Target, acyl carrier protein: MSENEIIERLEKIVRPYVQREDGLNDFKEETDFLKDLEINSANLVDVILDVEDEFNIEIDNTSMEGMLTVGDAKEIIQRKMGTH

Starting antibody Fv, numbered sequentially along each chain: VH: QVQLVESGGGVVRPGRSLRLSCAASGFTLSRGSMNWVRQAPGKGLEWVAYIGRRPSKKYYRDSVKGRFTISRDDSKNTLYLQMNSLRTEDTAVYYCARLRSGRFLLWDPDYNVYVWGLGTTVTVSS VL: DIVMTQSPLSLSVTPGEPASISCRSSQSLVNNDGTSKLDWYLQKPGHSPQLLIYLGSNRFSGVPDRFSGSGSGTEYTLKISRVEAEDVGVYYCMQRINHRYTFGQGTKLEIK

Co-folded model of the target and the binder:
């Protein structure tokens, strides 16, 4: 799965939780979930659950704590995905 | 108590339809993915279908694709399997189950559930 | 789909003796961080399956420590260090590296 496809799926996952919609105009690896999108920190758990389901992965607490940007999420997804 | 209880099984002729229900208690179905797994008499376990947190995320074993539909009603905390065009090879005990997740998000007991239902028997014979 | 092959399919064990069950997959079950997407279940006679081992080697809560899982890649092993009467049933490996899960054929464990 390409990096672009992962980022596209991430945008769809986070969109329901975004409070600052203009942060989606330039959705890129540097985009911060809390600062740029203003996603409620309690709703970051829902983002993680949706990511786990979308990619069929298990995100551990350490990975969750380090997931601040779209790029962080992409790296976690790439690490946790299987070869296919 | 965390529990899954299936219902809707029965004896039907080939070509007919059945709808299985799976009622969850003690936890929330929508917080994770759900599966149907079946077991023919004297045979092993066979995965049938998967539904994700998002209803559009559905997968089926090839032998049932196009005939079976997995669905979920979150307001009733209930999982369903609509089985159309039933064949004799669909004869089995059908289980609903939560097969993934839980170990990484232990802070929410509704989320950290691995559980199988009691099973409901479907017999397709002429 | 990924084919899961268990060996042996039947096992007869004297109480107190060890048992070992193998599971081979047609493709690697290891994700990019080295985690094996392979679980072990026990179905006791007349019961629904229950989780024993998840993600290759992690014992599920409440499972006795006489059960252990090991392996990586395409080859996995479930070991029971000392078989007890309550361990009777059918053991299954299951892969979940993708959304289309598959089970091994099952290994029936009986007491001699």
């Amino acid at each position: 799965m390409s990096e672009n496809e992962i980022i596209e799926r991430l945008e769809k996952i986070v969109r329901p939780y975004v409070q600052r919609e203009d942060g989606l105009n330039d959705f890129k690896e540097e985009t911060d979930f809390l600062k740029d999108l203003e996603i409620n920190s309690a709703n970051l758990v829902d983002v993680i659950l949706d990511v786990e389901d979308e990619f069929n992965i298990e995100i551990d607490n350490t990975s969750m704590e380090g997931m601040l940007t779209v790029g962080d999420a992409k790296e976690i997804i790439q690490r946790k995905m299987g070869t296919h | 108590q965390v529990q899954l209880v299936e219902s809707g099984g029965g004896v039907v002729r080939p070509g007919r339809s059945l709808r299985l229900s799976c009622a969850a208690s003690g936890f929330t179905l929508s917080r994770g993915s759900m599966n149907w797994v079946r077991q023919a008499p004297g045979k092993g376990l066979e995965w049938v279908a998967y539904i994700g947190r998002r209803p559009s995320k559905k997968y089926y074993r090839d032998s049932v694709k196009g005939r079976f539909t997995i669905s979920r009603d979150d307001s009733k905390n209930t999982l369903y399997l609509q089985m159309n065009s039933l064949r004799t090879e669909d004869t089995a005990v059908y289980y609903c189950a939560r097969l993934r997740s839980g170990r990484f998000l232990l802070w929410d007991p509704d989320y950290n559930v691995y559980v199988w239902g009691l099973g409901t028997t479907v017999t397709v014979s002429s | 789909d990924i084919v899961m092959t268990q060996s042996p399919l039947s096992l007869s064990v004297t109480p107190g003796e060890p048992a070992s069950i193998s599971c081979r997959s047609s493709q690697s079950l290891v994700n990019n961080d080295g985690t094996s997407k392979l679980d072990w279940y026990l179905q006791k006679p007349g019961h629904s399956p229950q989780l024993l081992i998840y993600l290759g080697s992690n014992r599920f809560s409440g499972v006795p420590d006489r059960f252990s899982g090991s392996g990586s890649g395409t080859e996995y092993t479930l070991k029971i260090s000392r078989v007890e009467a309550e361990d009777v049933g059918v053991y299954y490996c299951m892969q979940r590296i993708n959304h289309r899960y598959t089970f091994g054929q099952g290994t029936k464990l009986e007491i001699k």

All structures and binding outcomes described here were computed, and none was measured experimentally.

## Variant 1: light N32Y

Light N32Y, in CDR-L1, was predicted to impair binding. Light Asn32 had rested against target Arg79 and hydrogen-bonded to the target backbone at Gln78, Arg79 and Met81. The tyrosine variant could not be placed reliably on the target, so crowding by the ring was only a possible explanation. The starting design remained the current lead.

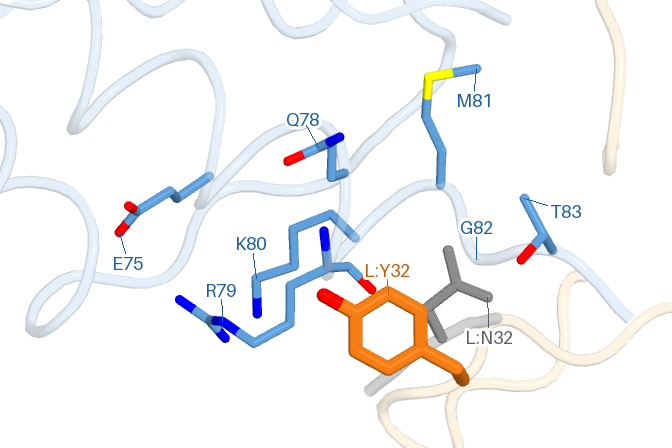
Light N32Y beside target Gln78, Arg79 and Met81, with the old side chain in gray, the new one in orange and target residues in blue. Only one of the repeated predictions is pictured each time, with dashes for its possible hydrogen bonds; the discussion ignores those that don't recur across predictions.

## Variant 2: light D33E

With light D33E, in CDR-L1, predicted affinity rose sharply. Light Asp33 had formed a salt bridge with target Lys80 and a backbone hydrogen bond with target Arg79. Glutamate kept these and added a salt bridge to Arg79, probably because its extra methylene brought the carboxylate within reach of both basic side chains. The variant became the current lead.

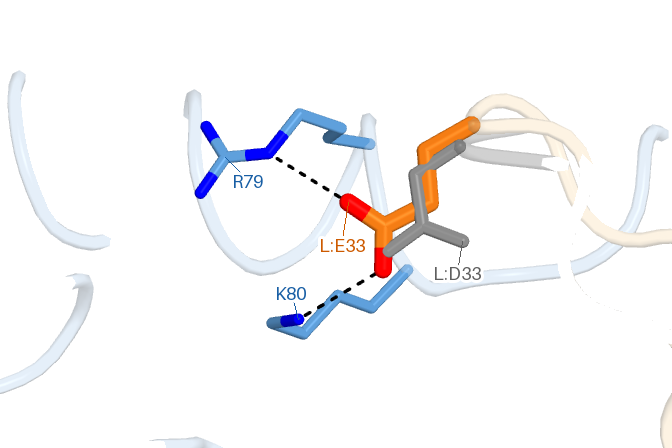
Light D33E with target Arg79 and Lys80.

## Variant 3: heavy G52K, light I97N

The combination of heavy G52K (CDR-H2) and light I97N (CDR-L3) came out behind in the prediction. Heavy Gly52 had only grazed target Asp53, whereas lysine lay against it and formed a salt bridge with target Glu54. Light Asn97 gave up the isoleucine's packing against target Gly82 and gained a backbone hydrogen bond to target Asn56. The effects of the mutations could not be separated, and neither was kept.

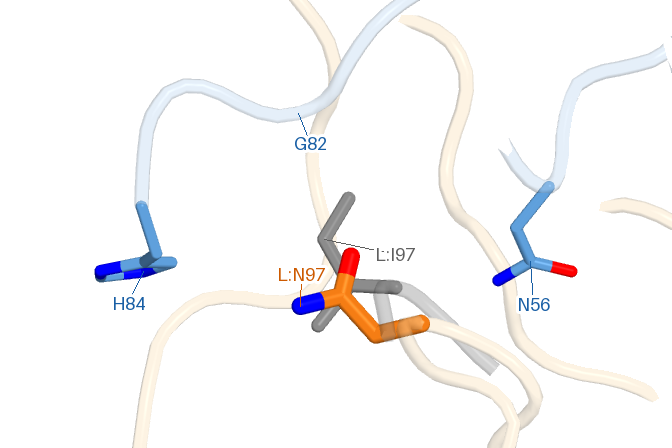
Light I97N with target Asn56, Gly82 and His84.

## Variant 4: light N32G

Light N32G left predicted binding about the same and was not adopted. Glycine preserved the main-chain hydrogen bonds with target Arg79 and Met81 while losing the contacts of the asparagine side chain. This suggested that the position worked mainly through its backbone, although it had not tolerated a bulky tyrosine.

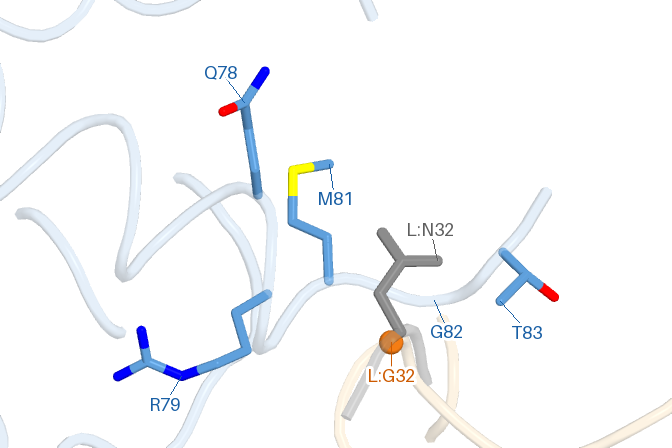
Light N32G with target Gln78, Arg79 and Met81.

## Variant 5: light I97Y, light Y101R

When light I97Y and light Y101R were introduced together in CDR-L3, the modelled interface improved. Light Tyr97 retained the isoleucine's contact with target Gly82, extended along the target's C-terminal tail to His84, and hydrogen-bonded to target Thr83 and Asn56. Light Arg101 hydrogen-bonded to target Asn56, as the tyrosine before it had. Broader coverage of the tail or added positive charge near an acidic surface may have helped. Both mutations were carried into the current lead.

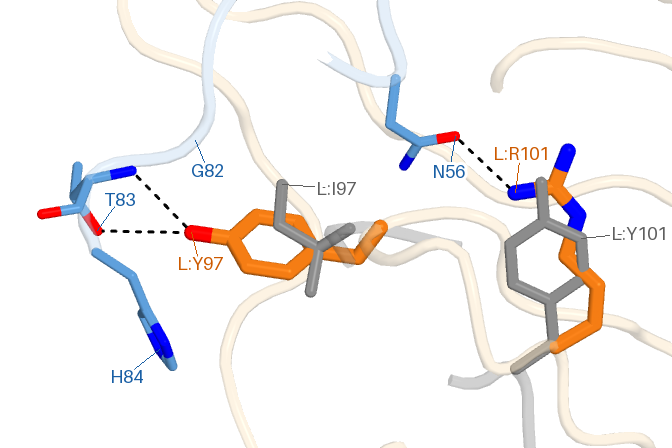
Light I97Y and Y101R with target Asn56, Gly82, Thr83 and His84.

## Variant 6: light Y97F

For light Y97F, predicted affinity was essentially unchanged. Phenylalanine lost the hydrogen bonds to target Thr83 but still lay against target Gly82 and His84 and kept the backbone bond to target Asn56. The hydroxyl therefore appeared dispensable. The current lead retained tyrosine.

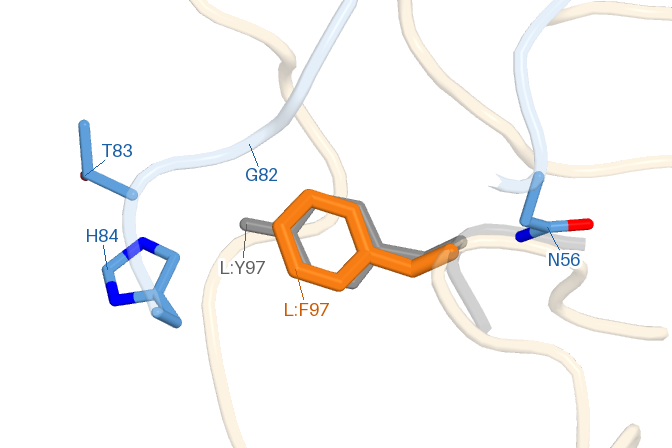
Light Y97F with target Asn56, Gly82, Thr83 and His84.

## Variant 7: heavy R100Y, light Q27L

Heavy R100Y (CDR-H3) with light Q27L (CDR-L1) was predicted to impair binding. Heavy Arg100 had formed a salt bridge with target Glu52, and light Gln27 a hydrogen bond with target His84. Neither replacement held a stable contact. The binder also shifted, gaining hydrogen bonds elsewhere but bringing light Glu33 near the like charge of target Asp60. The lost polar contacts or the shift could have been responsible, and the pair was dropped.

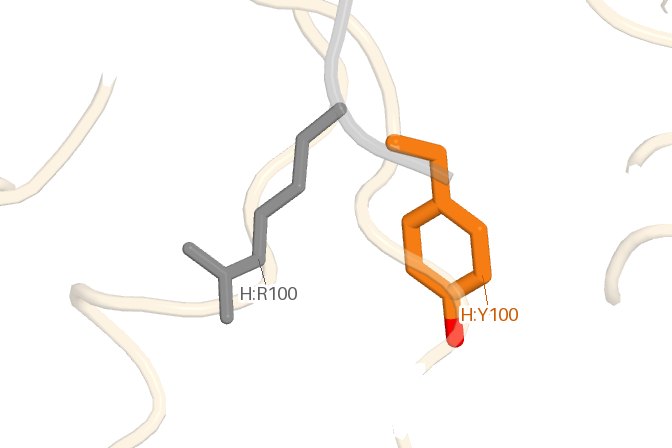
Heavy R100Y, with the old binder superimposed on the new pose and no target residue near enough to be drawn.

## Variant 8: light R101L

With light R101L, the modelled interface deteriorated. Light Arg101 had hydrogen-bonded to target Asn56, while the shorter, nonpolar leucine made no lasting contact. Light Arg96 also lost its packing against target Glu58. Since both tyrosine and arginine had reached Asn56, the position seemed to favor a long hydrogen-bonding side chain. Arginine was kept.

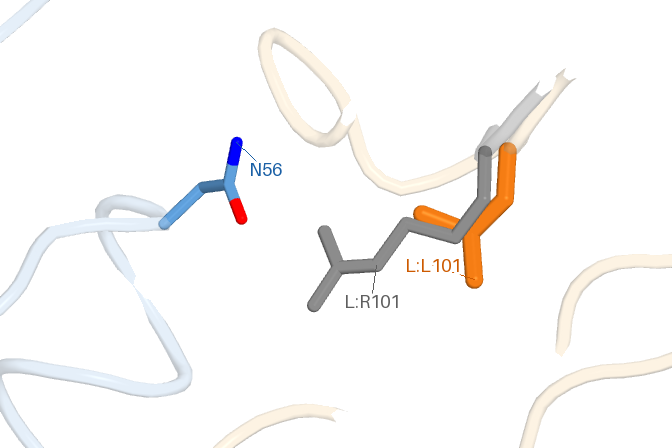
Light R101L with target Asn56.

## Variant 9: light N31Q, light K37H

Light N31Q and light K37H, both in CDR-L1, together came out far behind in the prediction. Light Asn31 had hydrogen-bonded to the backbone of target Lys80. Light Lys37 had bonded to the backbone of target Asn56 and formed a salt bridge with target Glu58. Histidine, shorter and mostly neutral, would be a poor substitute in that bridge, but the variant gave no dependable binding geometry and neither mutation could be singled out. Both were discarded.

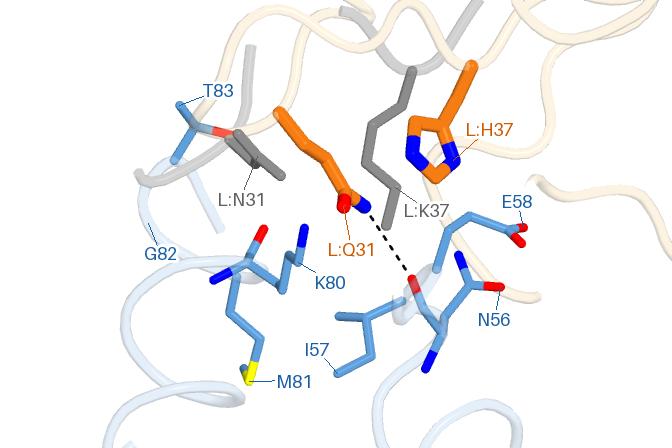
Light N31Q and K37H with target Asn56, Glu58, Lys80 and Met81.

## Variant 10: light R96S

After light R96S, in CDR-L3, predicted affinity fell. Serine preserved the backbone hydrogen bond to target Asn56 but lost the arginine's salt bridge and packing with target Glu58. A small neutral side chain apparently could not replace the reach and charge of arginine, which stayed in the current lead.

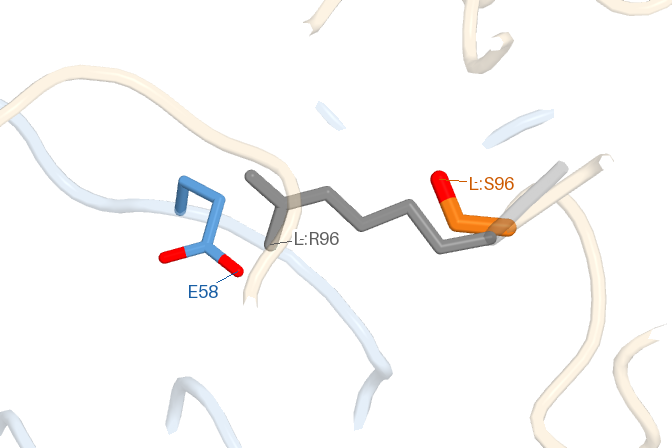
Light R96S with target Glu58.

## Variant 11: heavy G52K

Tested alone, heavy G52K was predicted to impair binding. Where glycine had made little contact, lysine again pressed against target Asp53 and paired with target Glu54, while heavy Lys57 lost its packing against Glu54. The neighboring lysines may have competed for space, or the loop may have needed glycine's flexibility. The new salt bridge brought no net benefit, and glycine was retained.

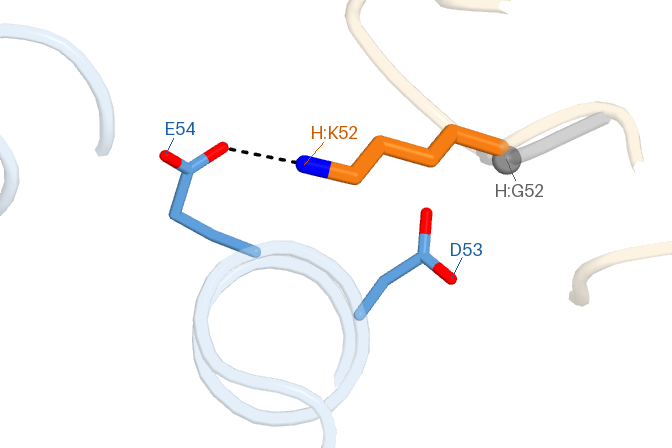
Heavy G52K with target Asp53 and Glu54.

## Variant 12: heavy R53Y, heavy R103F

Heavy R53Y (CDR-H2) plus heavy R103F (CDR-H3) came out about level with the current lead in the prediction. Heavy Tyr53 exchanged salt bridges with target Asp46 and Asp50 for a hydrogen bond to Asp46, and still covered target Leu49, Asp50 and Asp53. Heavy Phe103 widened the arginine's contact with target Asp60 to include Glu58 and Ile59. Added packing may have offset the lost charge pairing. Neither mutation was adopted.

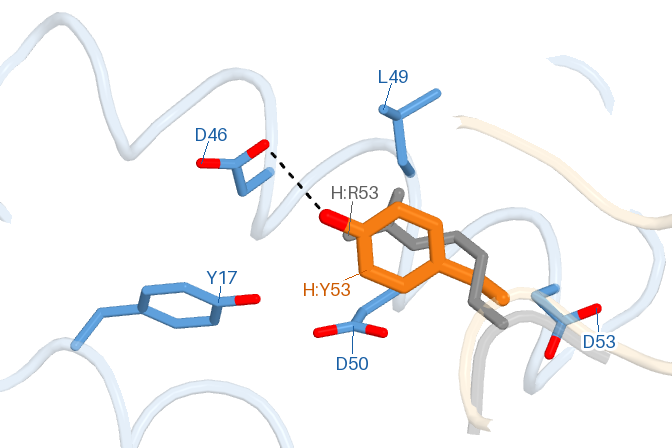
Heavy R53Y with target Asp46, Leu49, Asp50 and Asp53.

## Variant 13: heavy R31M

Heavy R31M, in CDR-H1, made no appreciable difference to predicted binding. The arginine's salt bridge with target Asp46 disappeared, and methionine only brushed target Asp46 and Leu49. Either that bridge contributed little, or new contacts from heavy Arg100 to target Glu52 and Ile57 compensated. The current lead was unchanged.

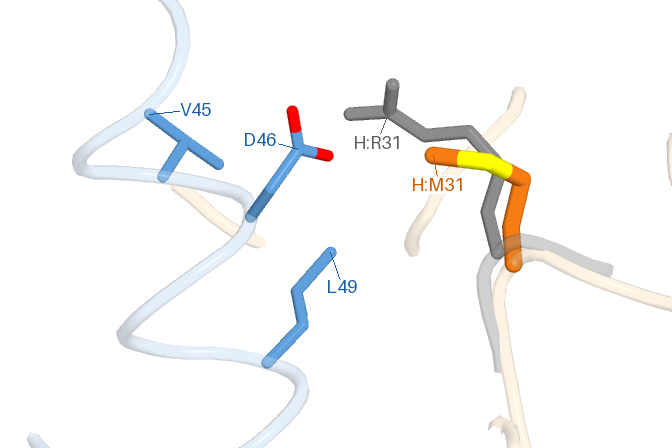
Heavy R31M with target Val45, Asp46 and Leu49.

## Variant 14: light R96T

Light R96T came out behind in the prediction and was set aside. Like serine, threonine kept the backbone bond to target Asn56 and lost the packing and salt bridge with target Glu58. The agreement between these substitutions supported a need for a long, positively charged side chain here.

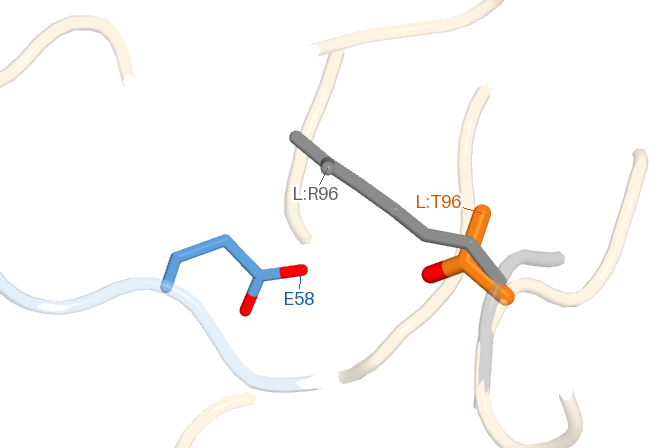
Light R96T with target Glu58.

## Variant 15: light E33D

With light E33D, which restored the starting residue, the modelled interface deteriorated. Aspartate still paired with target Lys80 and kept its backbone bond and packing with target Arg79, but the salt bridge to Arg79 was gone. Because the charge was the same, side-chain length was the likely cause. Glutamate remained in place.

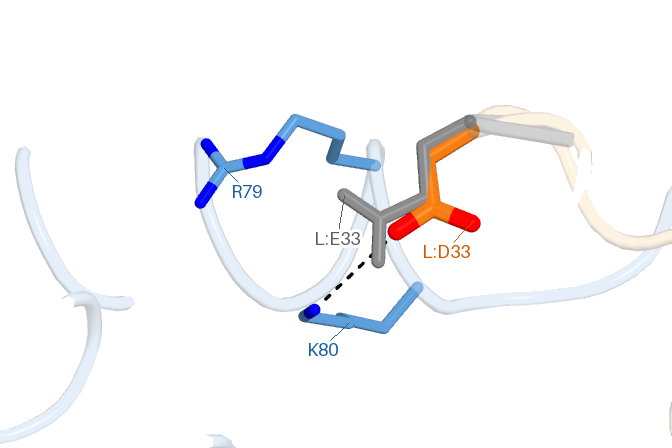
Light E33D with target Arg79 and Lys80.

## Variant 16: heavy K57R

After heavy K57R, in CDR-H2, predicted affinity held roughly steady. Arginine maintained the lysine's salt bridge and packing with target Glu54, but lost the bond to that residue's backbone and the contact with target Asp53. It also approached the like charge of target Arg9. The exchange of one long cation for another was not carried forward.

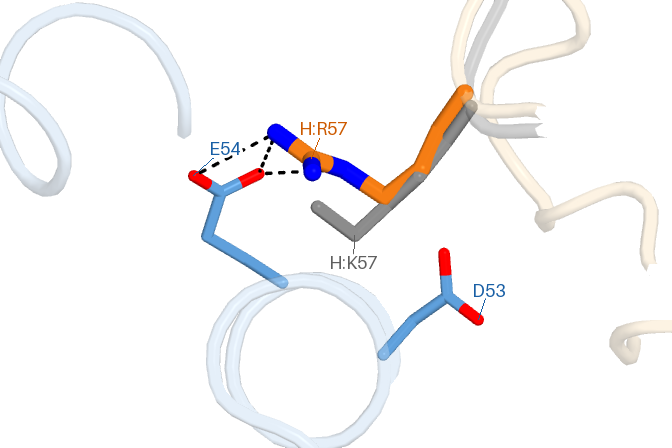
Heavy K57R with target Asp53 and Glu54.

## Variant 17: heavy K57L

Heavy K57L was predicted to improve binding and entered the current lead. Leucine kept only the packing against target Asp53, giving up all of the lysine's contacts with target Glu54, including the salt bridge. The contacts alone did not explain the gain. One possibility was that lysine and arginine paid a price for shedding water or lying near target Arg9, which a neutral side chain avoided.

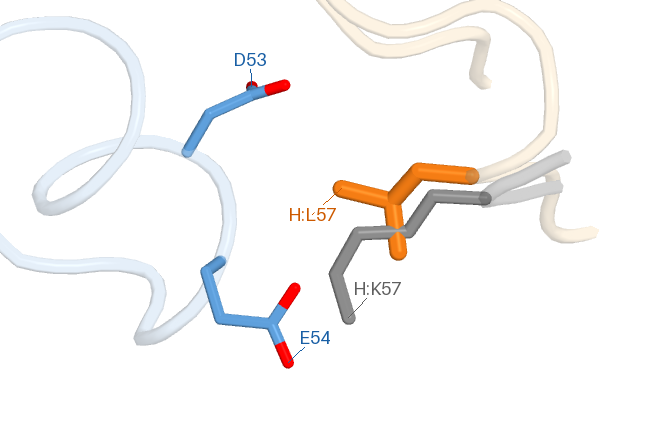
Heavy K57L with target Asp53 and Glu54.

## Variant 18: light E33Y

With light E33Y, predicted affinity fell steeply. Tyrosine preserved the backbone bond and packing with target Arg79 but lost the salt bridges to target Arg79 and Lys80. Together with the milder setback for aspartate, this suggested that negative charge was central here and that glutamate's reach added to its value. The mutation was rejected.

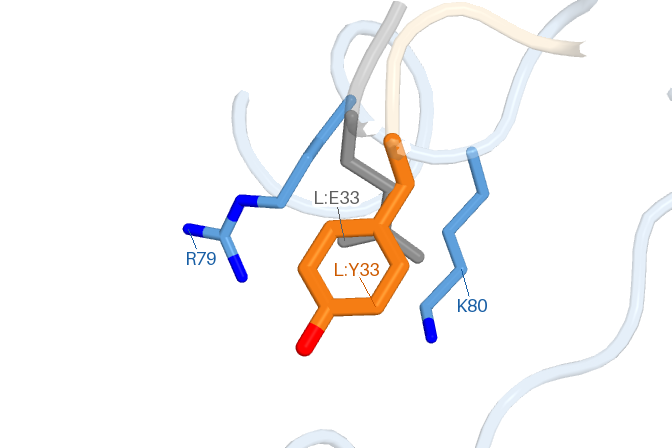
Light E33Y with target Arg79 and Lys80.

## Resulting design

The best design combined light D33E, I97Y and Y101R with heavy K57L, and came out far ahead of the starting Fv in the prediction. Its interface was modelled with confidence.

Final sequence: VH: QVQLVESGGGVVRPGRSLRLSCAASGFTLSRGSMNWVRQAPGKGLEWVAYIGRRPSLKYYRDSVKGRFTISRDDSKNTLYLQMNSLRTEDTAVYYCARLRSGRFLLWDPDYNVYVWGLGTTVTVSS VL: DIVMTQSPLSLSVTPGEPASISCRSSQSLVNNEGTSKLDWYLQKPGHSPQLLIYLGSNRFSGVPDRFSGSGSGTEYTLKISRVEAEDVGVYYCMQRYNHRRTFGQGTKLEIK

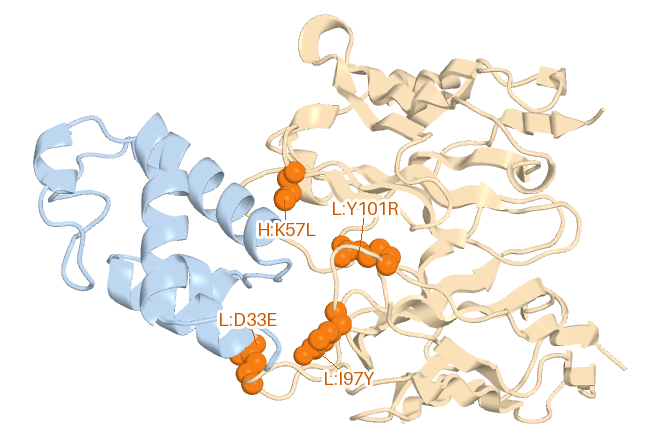
The final complex, with the target in pale blue, the binder in pale orange and the side chains that differ from the start as orange spheres.

## What the predictions favored

The clearest preferences lay in the light chain. The predictions favored glutamate at light 33, spanning target Arg79 and Lys80, and arginine at light 96, paired with target Glu58. They also favored a long hydrogen-bond donor at light 101, facing target Asn56, together with an aromatic ring at light 97 against the target's C-terminal tail. Light Asn31 and Lys37 were best left in place, as were heavy Arg100 and light Gln27, although these were tested only in pairs.

Along the target's acidic helix from Asp46 to Glu54, additional salt bridges were not a reliable route to better predicted binding. Leucine was preferred to lysine or arginine at heavy 57, and glycine to lysine at heavy 52, while heavy 31 tolerated the loss of its charge.

The predictions argued against shortening or neutralizing the acid at light 33, placing small neutral residues at light 96, removing the hydrogen-bond donor at light 101, and introducing a bulky ring at light 32.